Side-chain changes in a minibinder against a viral peptidase C39 domain

The target was a viral peptidase C39 domain-containing protein.

Target sequence: MKPIRHIQQWDQRSCVAACLLMMTDLEVVQELKEGIDGLYKRSGNIHACCSLMSIPARTVNWPAGQWIAEGGIYLVYAVKETEFHALIVDCRGNEPVVYDPARGWGDGEFVWGDPEPGTGQRSLRGSMYLPAIRFTDKNWYTH

Starting binder sequence: GYTFEEVFDLHPDYFIANADYFIGLIKKHLGLDDLDLTPEDLKDPEKKQEFIDLMEEALKKIFN

The two are predicted to dock like this:
């Protein structure tokens, strides 16, 4: 399976952009960060951004939690207080793996399943039905 | 992080396709059984803003 590279977000509002960059092989330089931020905010929806970045993806219209268990790679939203934070969940293996662009900012880690006590971990399993994007490039699913 | 309005604008088709689910969350958590919103209303800018405002209020009750 093709490995996902972790990309740390560069400000409080770049979590979606960082997640999309994880789905590319682009060299992450300052000009690309600025270009993606501008493109993301001007394009009006995430599928337009994915199309312009050549990232095959589709919307998942299932209840939260069920679509994560289907063995794909997903962009999902976690809720922090009243804000939404984008991150990648890789369900291709035996256990889900979380790629959180805020990792390295000192925040608690989001995990699939039950948080371990005393670790500051937060669960991605919630009752609210949130948007999700499944990444569909066949290169993610071969080998 | 993003506000709900920003997430809506990134995923408009998702919210339109699942609007009945989210309208139900609004009614349940805000006690608005007589709310007159339909999925088609989310295409109207004024009704879309009403939906967004109600969802942000409902989210305060769901997650706080």
């Amino acid at each position: 399976m093709k490995p996902i590279r972790h990309i740390q977000q560069w400000d409080q509002r770049s979590c979606v952009a960082a997640c999309l960059l994880m789905m590319t092989d682009l060299e992450v330089v300052q000009e690309l960060k600025e270009g993606i931020d501008g493109l993301y905010k001007r394009s009006g929806n995430i599928h337009a951004c994915c199309s312009l970045m050549s990232i095959p993806a589709r919307t998942v219209n299932w209840p939260a939690g069920q679509w994560i268990a289907e063995g794909g790679i997903y962009l999902v939203y976690a809720v922090k207080e009243t804000e939404f934070h984008a991150l990648i969940v890789d369900c291709r293996g035996n256990e889900p793996v979380v790629y959180d662009p805020a990792r390295g900012w000192g925040d608690g880690e989001f995990v699939w399943g039950d948080p371990e006590p005393g670790t500051g971990q937060r669960s991605l399993r919630g009752s609210m039905y949130l948007p999700a994007i499944r990444f569909t490039d066949k290169n993610w699913y071969t080998h | 992080g993003y506000t709900f309005e920003e997430v809506f604008d990134l995923h408009p088709d998702y919210f339109i396709a699942n609007a009945d689910y989210f309208i139900g969350l609004i009614k349940k958590h805000l006690g608005l059984d007589d709310l007159d919103l339909t999925p088609e209303d989310l295409k109207d800018p004024e009704k879309k803003q009403e939906f967004i405002d109600l969802m942000e209020e409902a989210l305060k009750k769901i997650f706080n």

All structures were generated by modelling, and the effects on binding were predicted from those modelled interfaces rather than measured.

1. Computed against the starting design, the first baseline, the binder changes V7I and F63Y were negative for binding. V7, in the first helix, had rested on target Y77, F84 and P131, and the longer isoleucine no longer met P131. In the fourth helix, Y63 kept the phenylalanine's contact with target V79 but lost M128. Either loss of nonpolar contact could have contributed, and the baseline was retained.

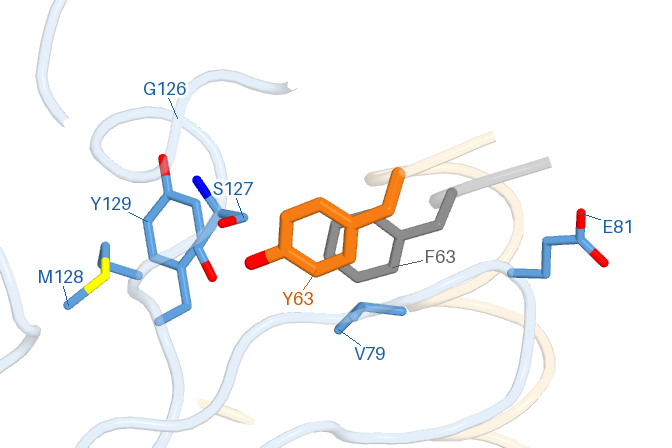
Binder change F63Y near target V79, E81 and M128, with the old side chain in gray, the new one in orange and target residues in blue. Only one of the repeated predictions is pictured each time, with dashes for its possible hydrogen bonds; only those that persist from model to model count as bonds in the text.

2. When L10Y and F22V were introduced into the baseline, predicted binding declined. Binder L10, in the first helix, had lain against target Y40 and I46, with a hydrogen bond between its backbone and that of I46. F22, in the second helix, only grazed target Y129. The variant could not be placed reliably, so a poor fit of the bulky tyrosine remained only a possibility.

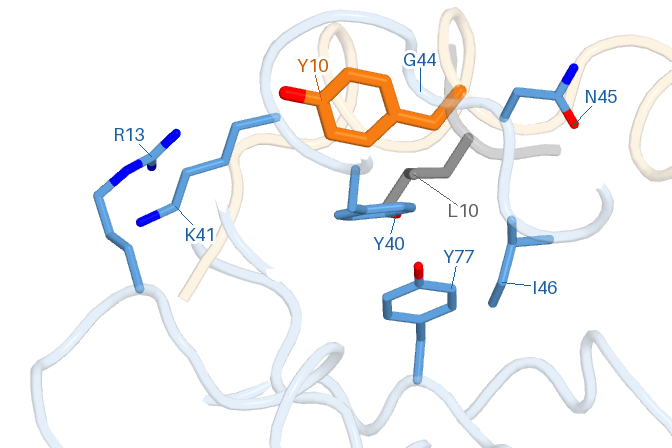
Binder change L10Y near target Y40, G44 and I46.

3. The predicted verdict on T3I with L10I was much worse binding. Binder T3, in the opening loop, had made only marginal contact with target F84, whereas L10 sat firmly against target Y40 and I46. No dependable pose emerged. Isoleucine branches closer to the backbone than leucine, so equal size and hydrophobicity need not give an equal fit.

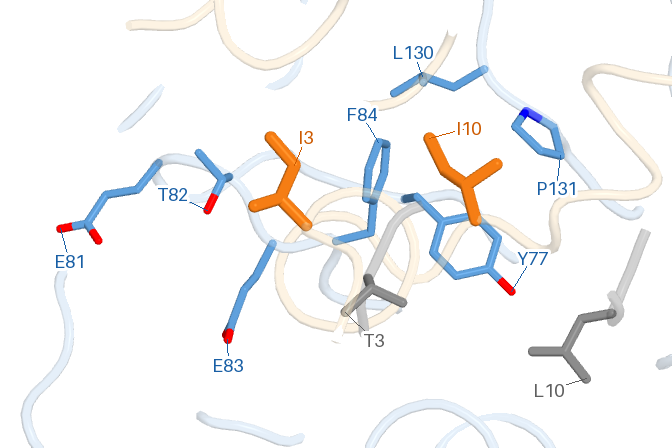
Binder changes L10I and T3I, laid onto the earlier design's pose, with target Y77, E83 and F84.

4. The pair V7F and Y14F was predicted to fall far short of the baseline. Binder Y14, in the second helix, had lain across target T59, L130 and P131, and the change removed only its hydroxyl. V7F put a rigid ring where a small side chain had met target Y77, F84 and P131. With the pose uncertain, crowding and loss of the hydroxyl could not be told apart.

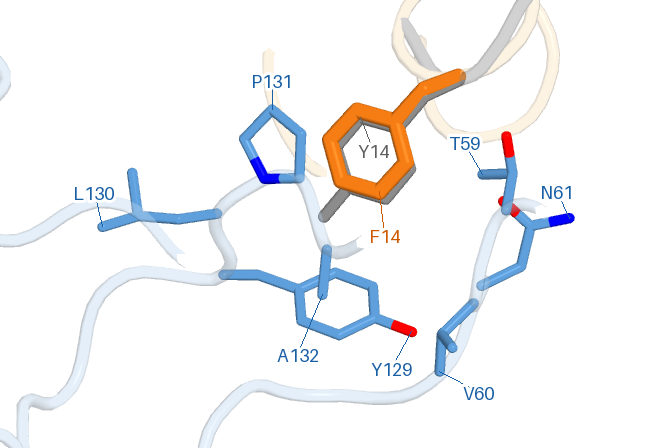
Binder change Y14F, laid onto the earlier design's pose, near target T59, L130 and P131.

5. Once it carried N18K and K60N, the binder was predicted to hold the target more tightly. In the second helix, N18 had only brushed target N61, but the longer lysine reached target W62, whose ring offers a surface for its hydrocarbon stem. Position 60, in the fourth helix, stayed at the fringe of target T82, while binder F15 gained contact with target L130. The new contacts plausibly helped, though neither change was tested alone. This variant became the baseline.

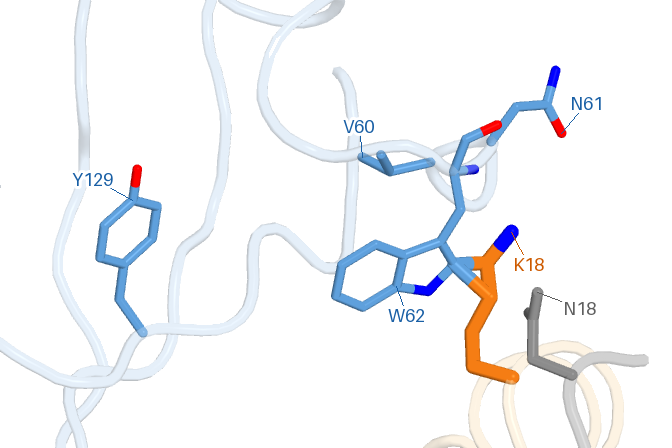
Binder change N18K near target N61 and W62.

6. With Y14L and L59E in place, predicted binding was far weaker than for the baseline. There, binder Y14 covered target T59, L130, P131 and A132 and hydrogen-bonded to the P131 backbone. L59, in the fourth helix, lay on target F84 and M128. The variant had no trustworthy pose, but leucine lacks tyrosine's ring and hydroxyl, and glutamate would be costly to bury against nonpolar groups.

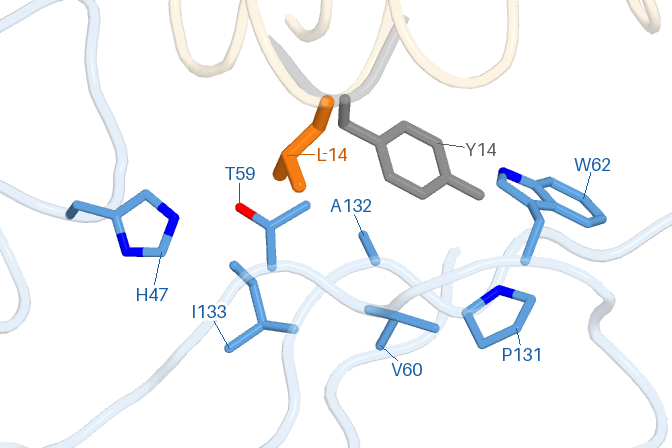
Binder change Y14L, laid onto the earlier design's pose, near target T59, P131 and A132.

7. Computed against the baseline, T3Y with H11V was strongly negative for binding. Binder T3 was peripheral, but H11, in the loop after the first helix, touched target I46, Y77 and I133 and hydrogen-bonded to Y77. Valine is shorter and has no side-chain group for such a bond. That was a plausible cause, although the binder's position could not be settled.

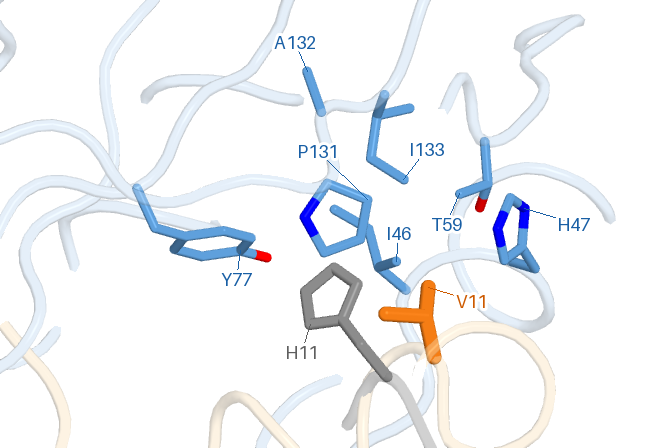
Binder change H11V near target I46, Y77 and I133.

8. When L10I and L59E were introduced together, predicted binding declined sharply. Binder L10 had fitted against target Y40, N45 and I46, and L59 against target F84 and M128. The model found no convincing placement. Each change had already appeared in a poor variant with a different partner, which cast suspicion on both without isolating either.

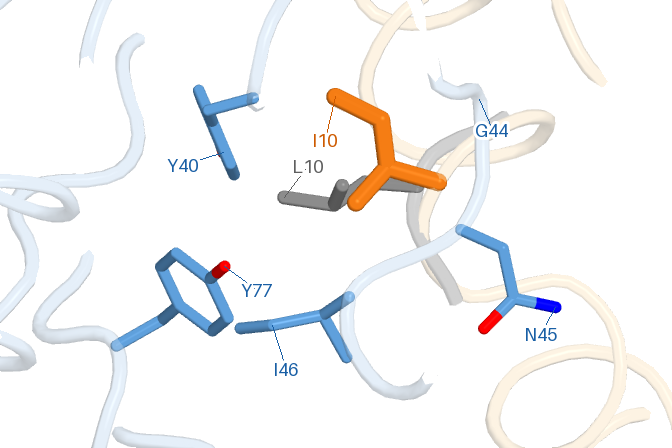
Binder change L10I, laid onto the earlier design's pose, near target Y40, N45 and I46.

9. For F4L with N60T, the predicted verdict was worse binding. In the binder's first helix, L4 still met target F84, though without a ring to set against it, and T60 made no lasting target contact. Elsewhere, binder V7 and H11 gained target P131, and L25 gained target Y129. Binder Y2, Y14 and F15 lost target Y40, A132 and L130, respectively. This exchange suggested a shifted fit but did not clearly explain the decline.

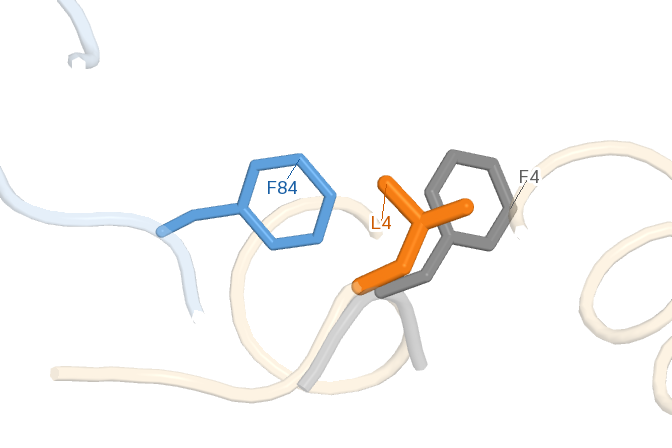
Binder change F4L beside target F84.

10. The combination of E6A and F15L was predicted to underperform the baseline by a wide margin. Binder E6, in the first helix, had formed a salt bridge with target R13, and F15, in the second, had leaned on target L130. The variant's pose was unresolved. Alanine cannot pair with arginine and leucine offers less surface than phenylalanine, so both polar and nonpolar contact may have suffered.

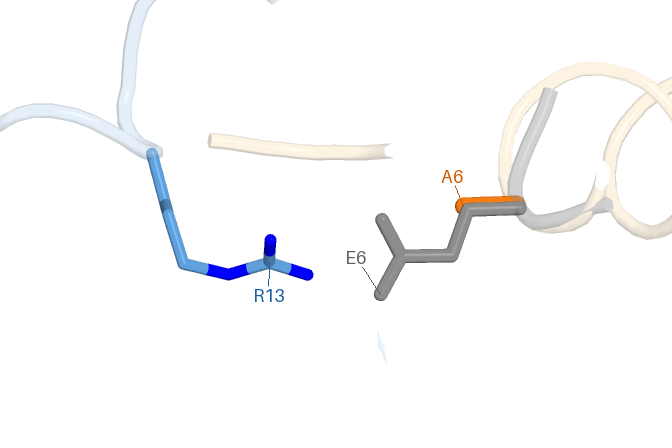
Binder change E6A, laid onto the earlier design's pose, beside target R13.

11. Once given Y14R and L59V, the binder was predicted to hold the target much more loosely. Arginine can donate hydrogen bonds, but it brought a charge to the largely nonpolar site of binder Y14, around target L130, P131 and A132. Valine stayed hydrophobic but had less reach than binder L59 toward target F84 and M128. No reliable structure was available to test either explanation.

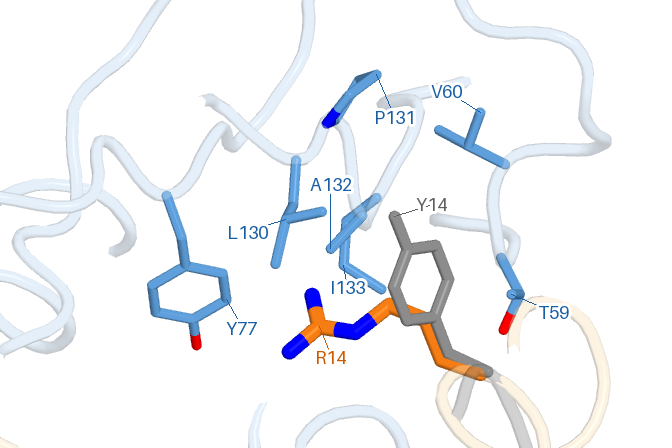
Binder change Y14R, laid onto the earlier design's pose, near target L130, P131 and A132.

12. With V7M and F63Y in place, predicted binding was far stronger than for the baseline. Binder M7 met target Y77 and F84, as valine had, and Y63 added target T82 to the existing contacts with V79 and E81. Binder H11 gained contact and a hydrogen bond with target Y40. Binder L10 gained target G44 but lost its backbone bond to I46, and Y2 left target C15 and V16.

Since F63Y had also appeared in the weaker first variant, flexible, unbranched methionine may have allowed a fit that isoleucine did not. The baselines differed, however, so neither change could take sole credit. This variant became the baseline.

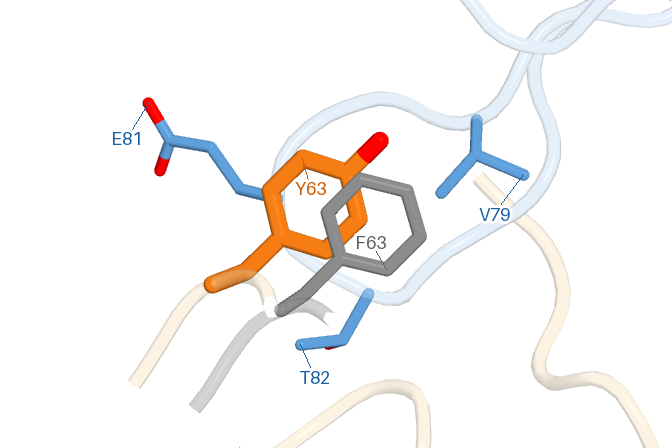
Binder change F63Y near target V79, E81 and T82.

13. Computed against the new baseline, E6K with L59Q was strongly negative for binding. The first change reversed the binder charge that paired with target R13, probably turning attraction into repulsion. The second put a polar amide in place of binder L59, which now rested on target T82. The variant could not be positioned with any certainty.

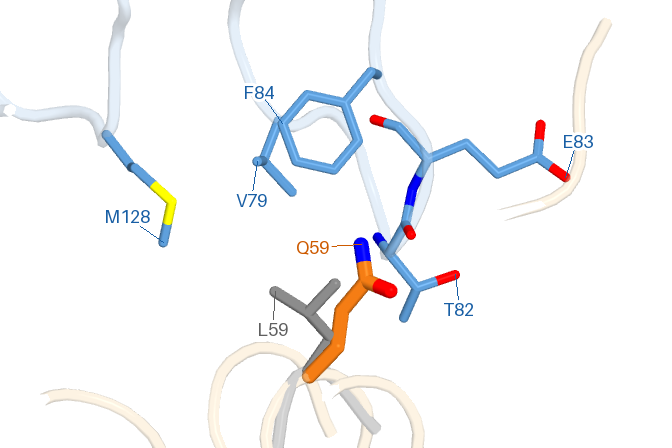
Binder change L59Q, laid onto the earlier design's pose, near target T82, F84 and M128.

14. When K18W and N60Y were introduced, predicted binding fell steeply. In this baseline, binder K18 hydrogen-bonded to the backbone of target W62 and touched L130. Tryptophan spread over target N61, L130 and P131 but lost that bond, while Y60 still only skimmed target T82. Binder L59 gained target M128, and Y21 lost target A64. The added nonpolar contact apparently did not compensate for what was given up.

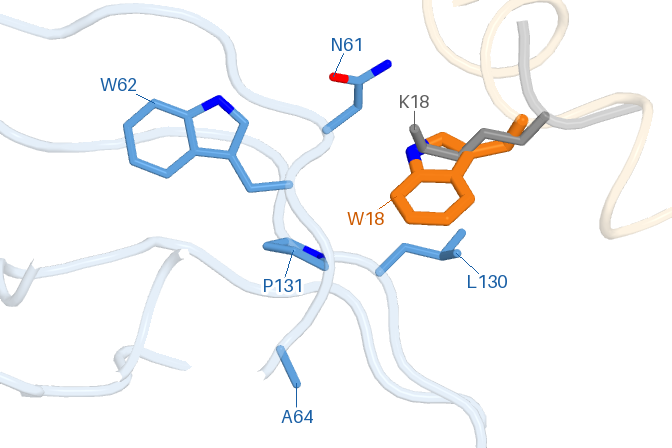
Binder change K18W near target N61, W62, L130 and P131.

15. The predicted verdict on Y2Q with Y14E was much worse binding. Binder Y2, in the opening loop, had lain on target R13 and Y40, hydrogen-bonded to the R13 backbone and paired its own backbone with target F84. Y14 now contacted target Y77, L130 and A132 and bonded to the backbone at L130 and P131. No credible pose was found, but neither replacement offered a ring, and glutamate cannot donate to a backbone carbonyl.

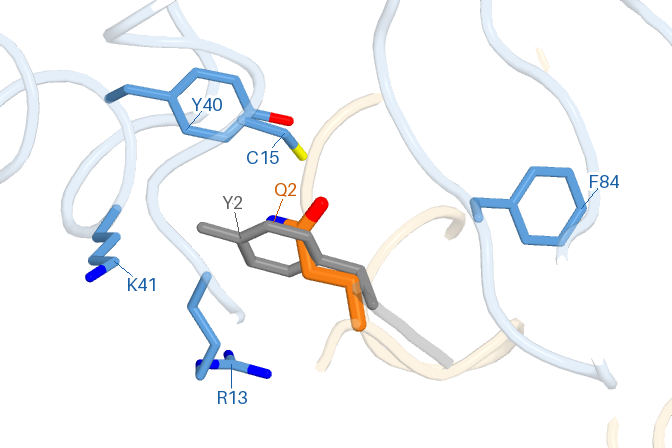
Binder change Y2Q, laid onto the earlier design's pose, near target R13, Y40 and F84.

16. The pair G1V and Y63N was predicted to trail the baseline badly. At the binder's N-terminus, valine kept the backbone bond to target Q12 and gained contact with E83, F84 and H85, but lost glycine's bond to R13. N63 still touched target E81 and bonded to its backbone, yet no longer reached V79 or T82. Binder Y14 also lost its bond to target L130, and Y21 its contact with target M128. These losses appeared to outweigh the gains.

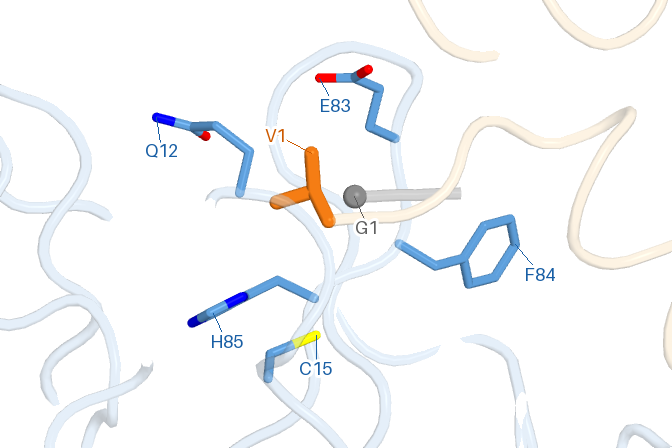
Binder change G1V near target Q12, E83, F84 and H85.

17. Once it carried Y2E and L10K, the binder was predicted to hold the target far more loosely. Binder Y2 and L10 had both rested on target Y40, with L10 also against G44, and both now became charged. Glutamate might in principle have paired with target R13, but no well-defined pose supported this. Loss of nonpolar cover over target Y40 was a reasonable explanation.

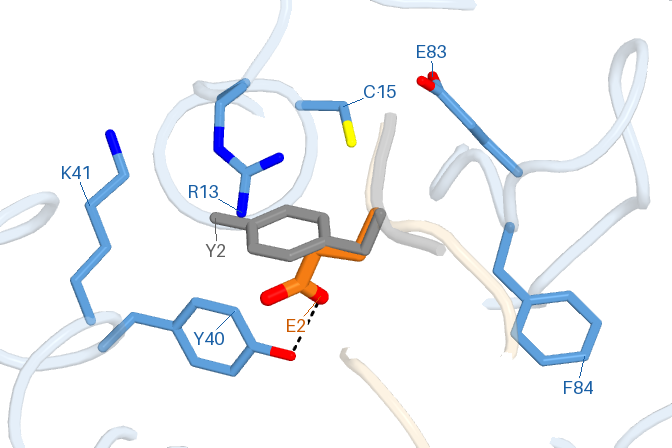
Binder change Y2E near target R13, Y40 and K41.

18. With H11L and Y21W in place, predicted binding was far weaker than for the baseline. Binder H11 had nestled against target Y40, G44 and I46, hydrogen-bonding to Y40, Y77 and the G44 backbone. Leucine, like valine earlier, has no polar group for this role. Tryptophan also enlarged binder Y21, which lay in the second helix against target A64 and M128. The pose was too uncertain to apportion the effect.

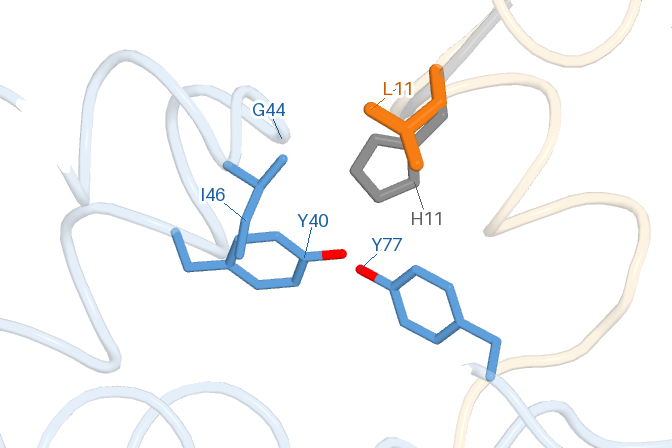
Binder change H11L near target Y40, G44, I46 and Y77.

19. Computed against the baseline, Y2N with M7F was strongly negative for binding. Asparagine removed the ring that binder Y2 had laid on target R13 and Y40, and phenylalanine replaced the pliable M7 beside target Y77 and F84. No secure placement resulted. As in the fourth variant, a ring at position 7 may have been too bulky, though it was never tested alone.

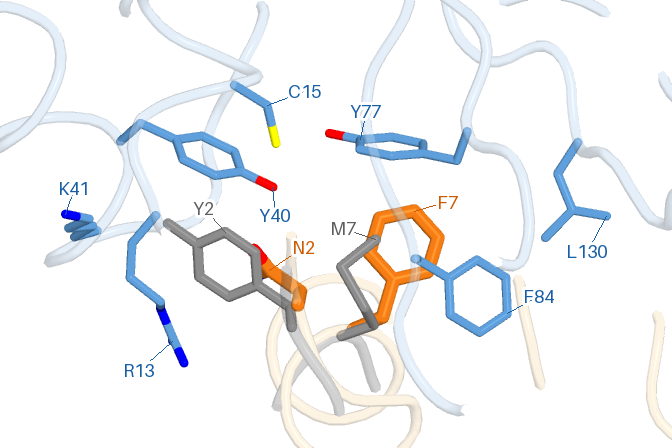
Binder changes Y2N and M7F near target R13, Y40, Y77 and F84.

The best design overall was the twelfth variant, carrying V7M, N18K, K60N and F63Y. It was predicted to bind far better than the starting design, and its interface was modelled with confidence.

Final binder sequence: GYTFEEMFDLHPDYFIAKADYFIGLIKKHLGLDDLDLTPEDLKDPEKKQEFIDLMEEALNKIYN

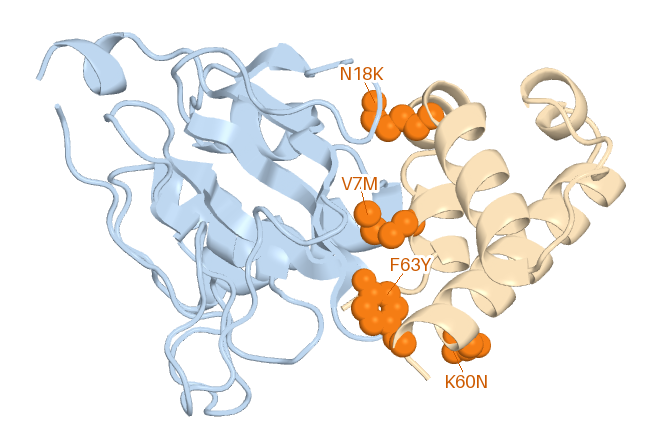
The whole final complex, with the target in pale blue, the binder in pale orange and the side chains that differ from the start as orange spheres.

Because changes always came in pairs, the preferences at single positions remained inferences. At the binder's N-terminus, the predictions favored a small G1 with backbone bonds to target Q12 and R13, an aromatic Y2 against target R13 and Y40, and an acidic E6 paired with R13. They favored a ring at binder position 4 against target F84, flexible M7 against target Y77 and F84, and leucine at position 10 against target Y40. Beside these, the polar ring of binder H11 supplied hydrogen bonds to target Y40, Y77 and G44.

In the binder's second helix, the predictions favored Y14, with both its ring and its hydroxyl, at target L130 to A132, and a long hydrogen-bond donor, K18, reaching the backbone of target W62. Binder F15, Y21, F22 and L25 covered the largely nonpolar surface around target L130 and M128. In the fourth helix, the favored residues were leucine at position 59 and tyrosine at 63, the latter spanning target V79, E81 and T82, while position 60 stayed peripheral.

The predictions argued against variants that put charges at binder positions 2, 10, 14 or 59, removed or reversed the charge at 6, or placed a nonpolar residue at 11. They also disfavored those with isoleucine or a ring at 7 or 10, tryptophan at 18 or 21, or no ring at 2, 14, 15 or 63.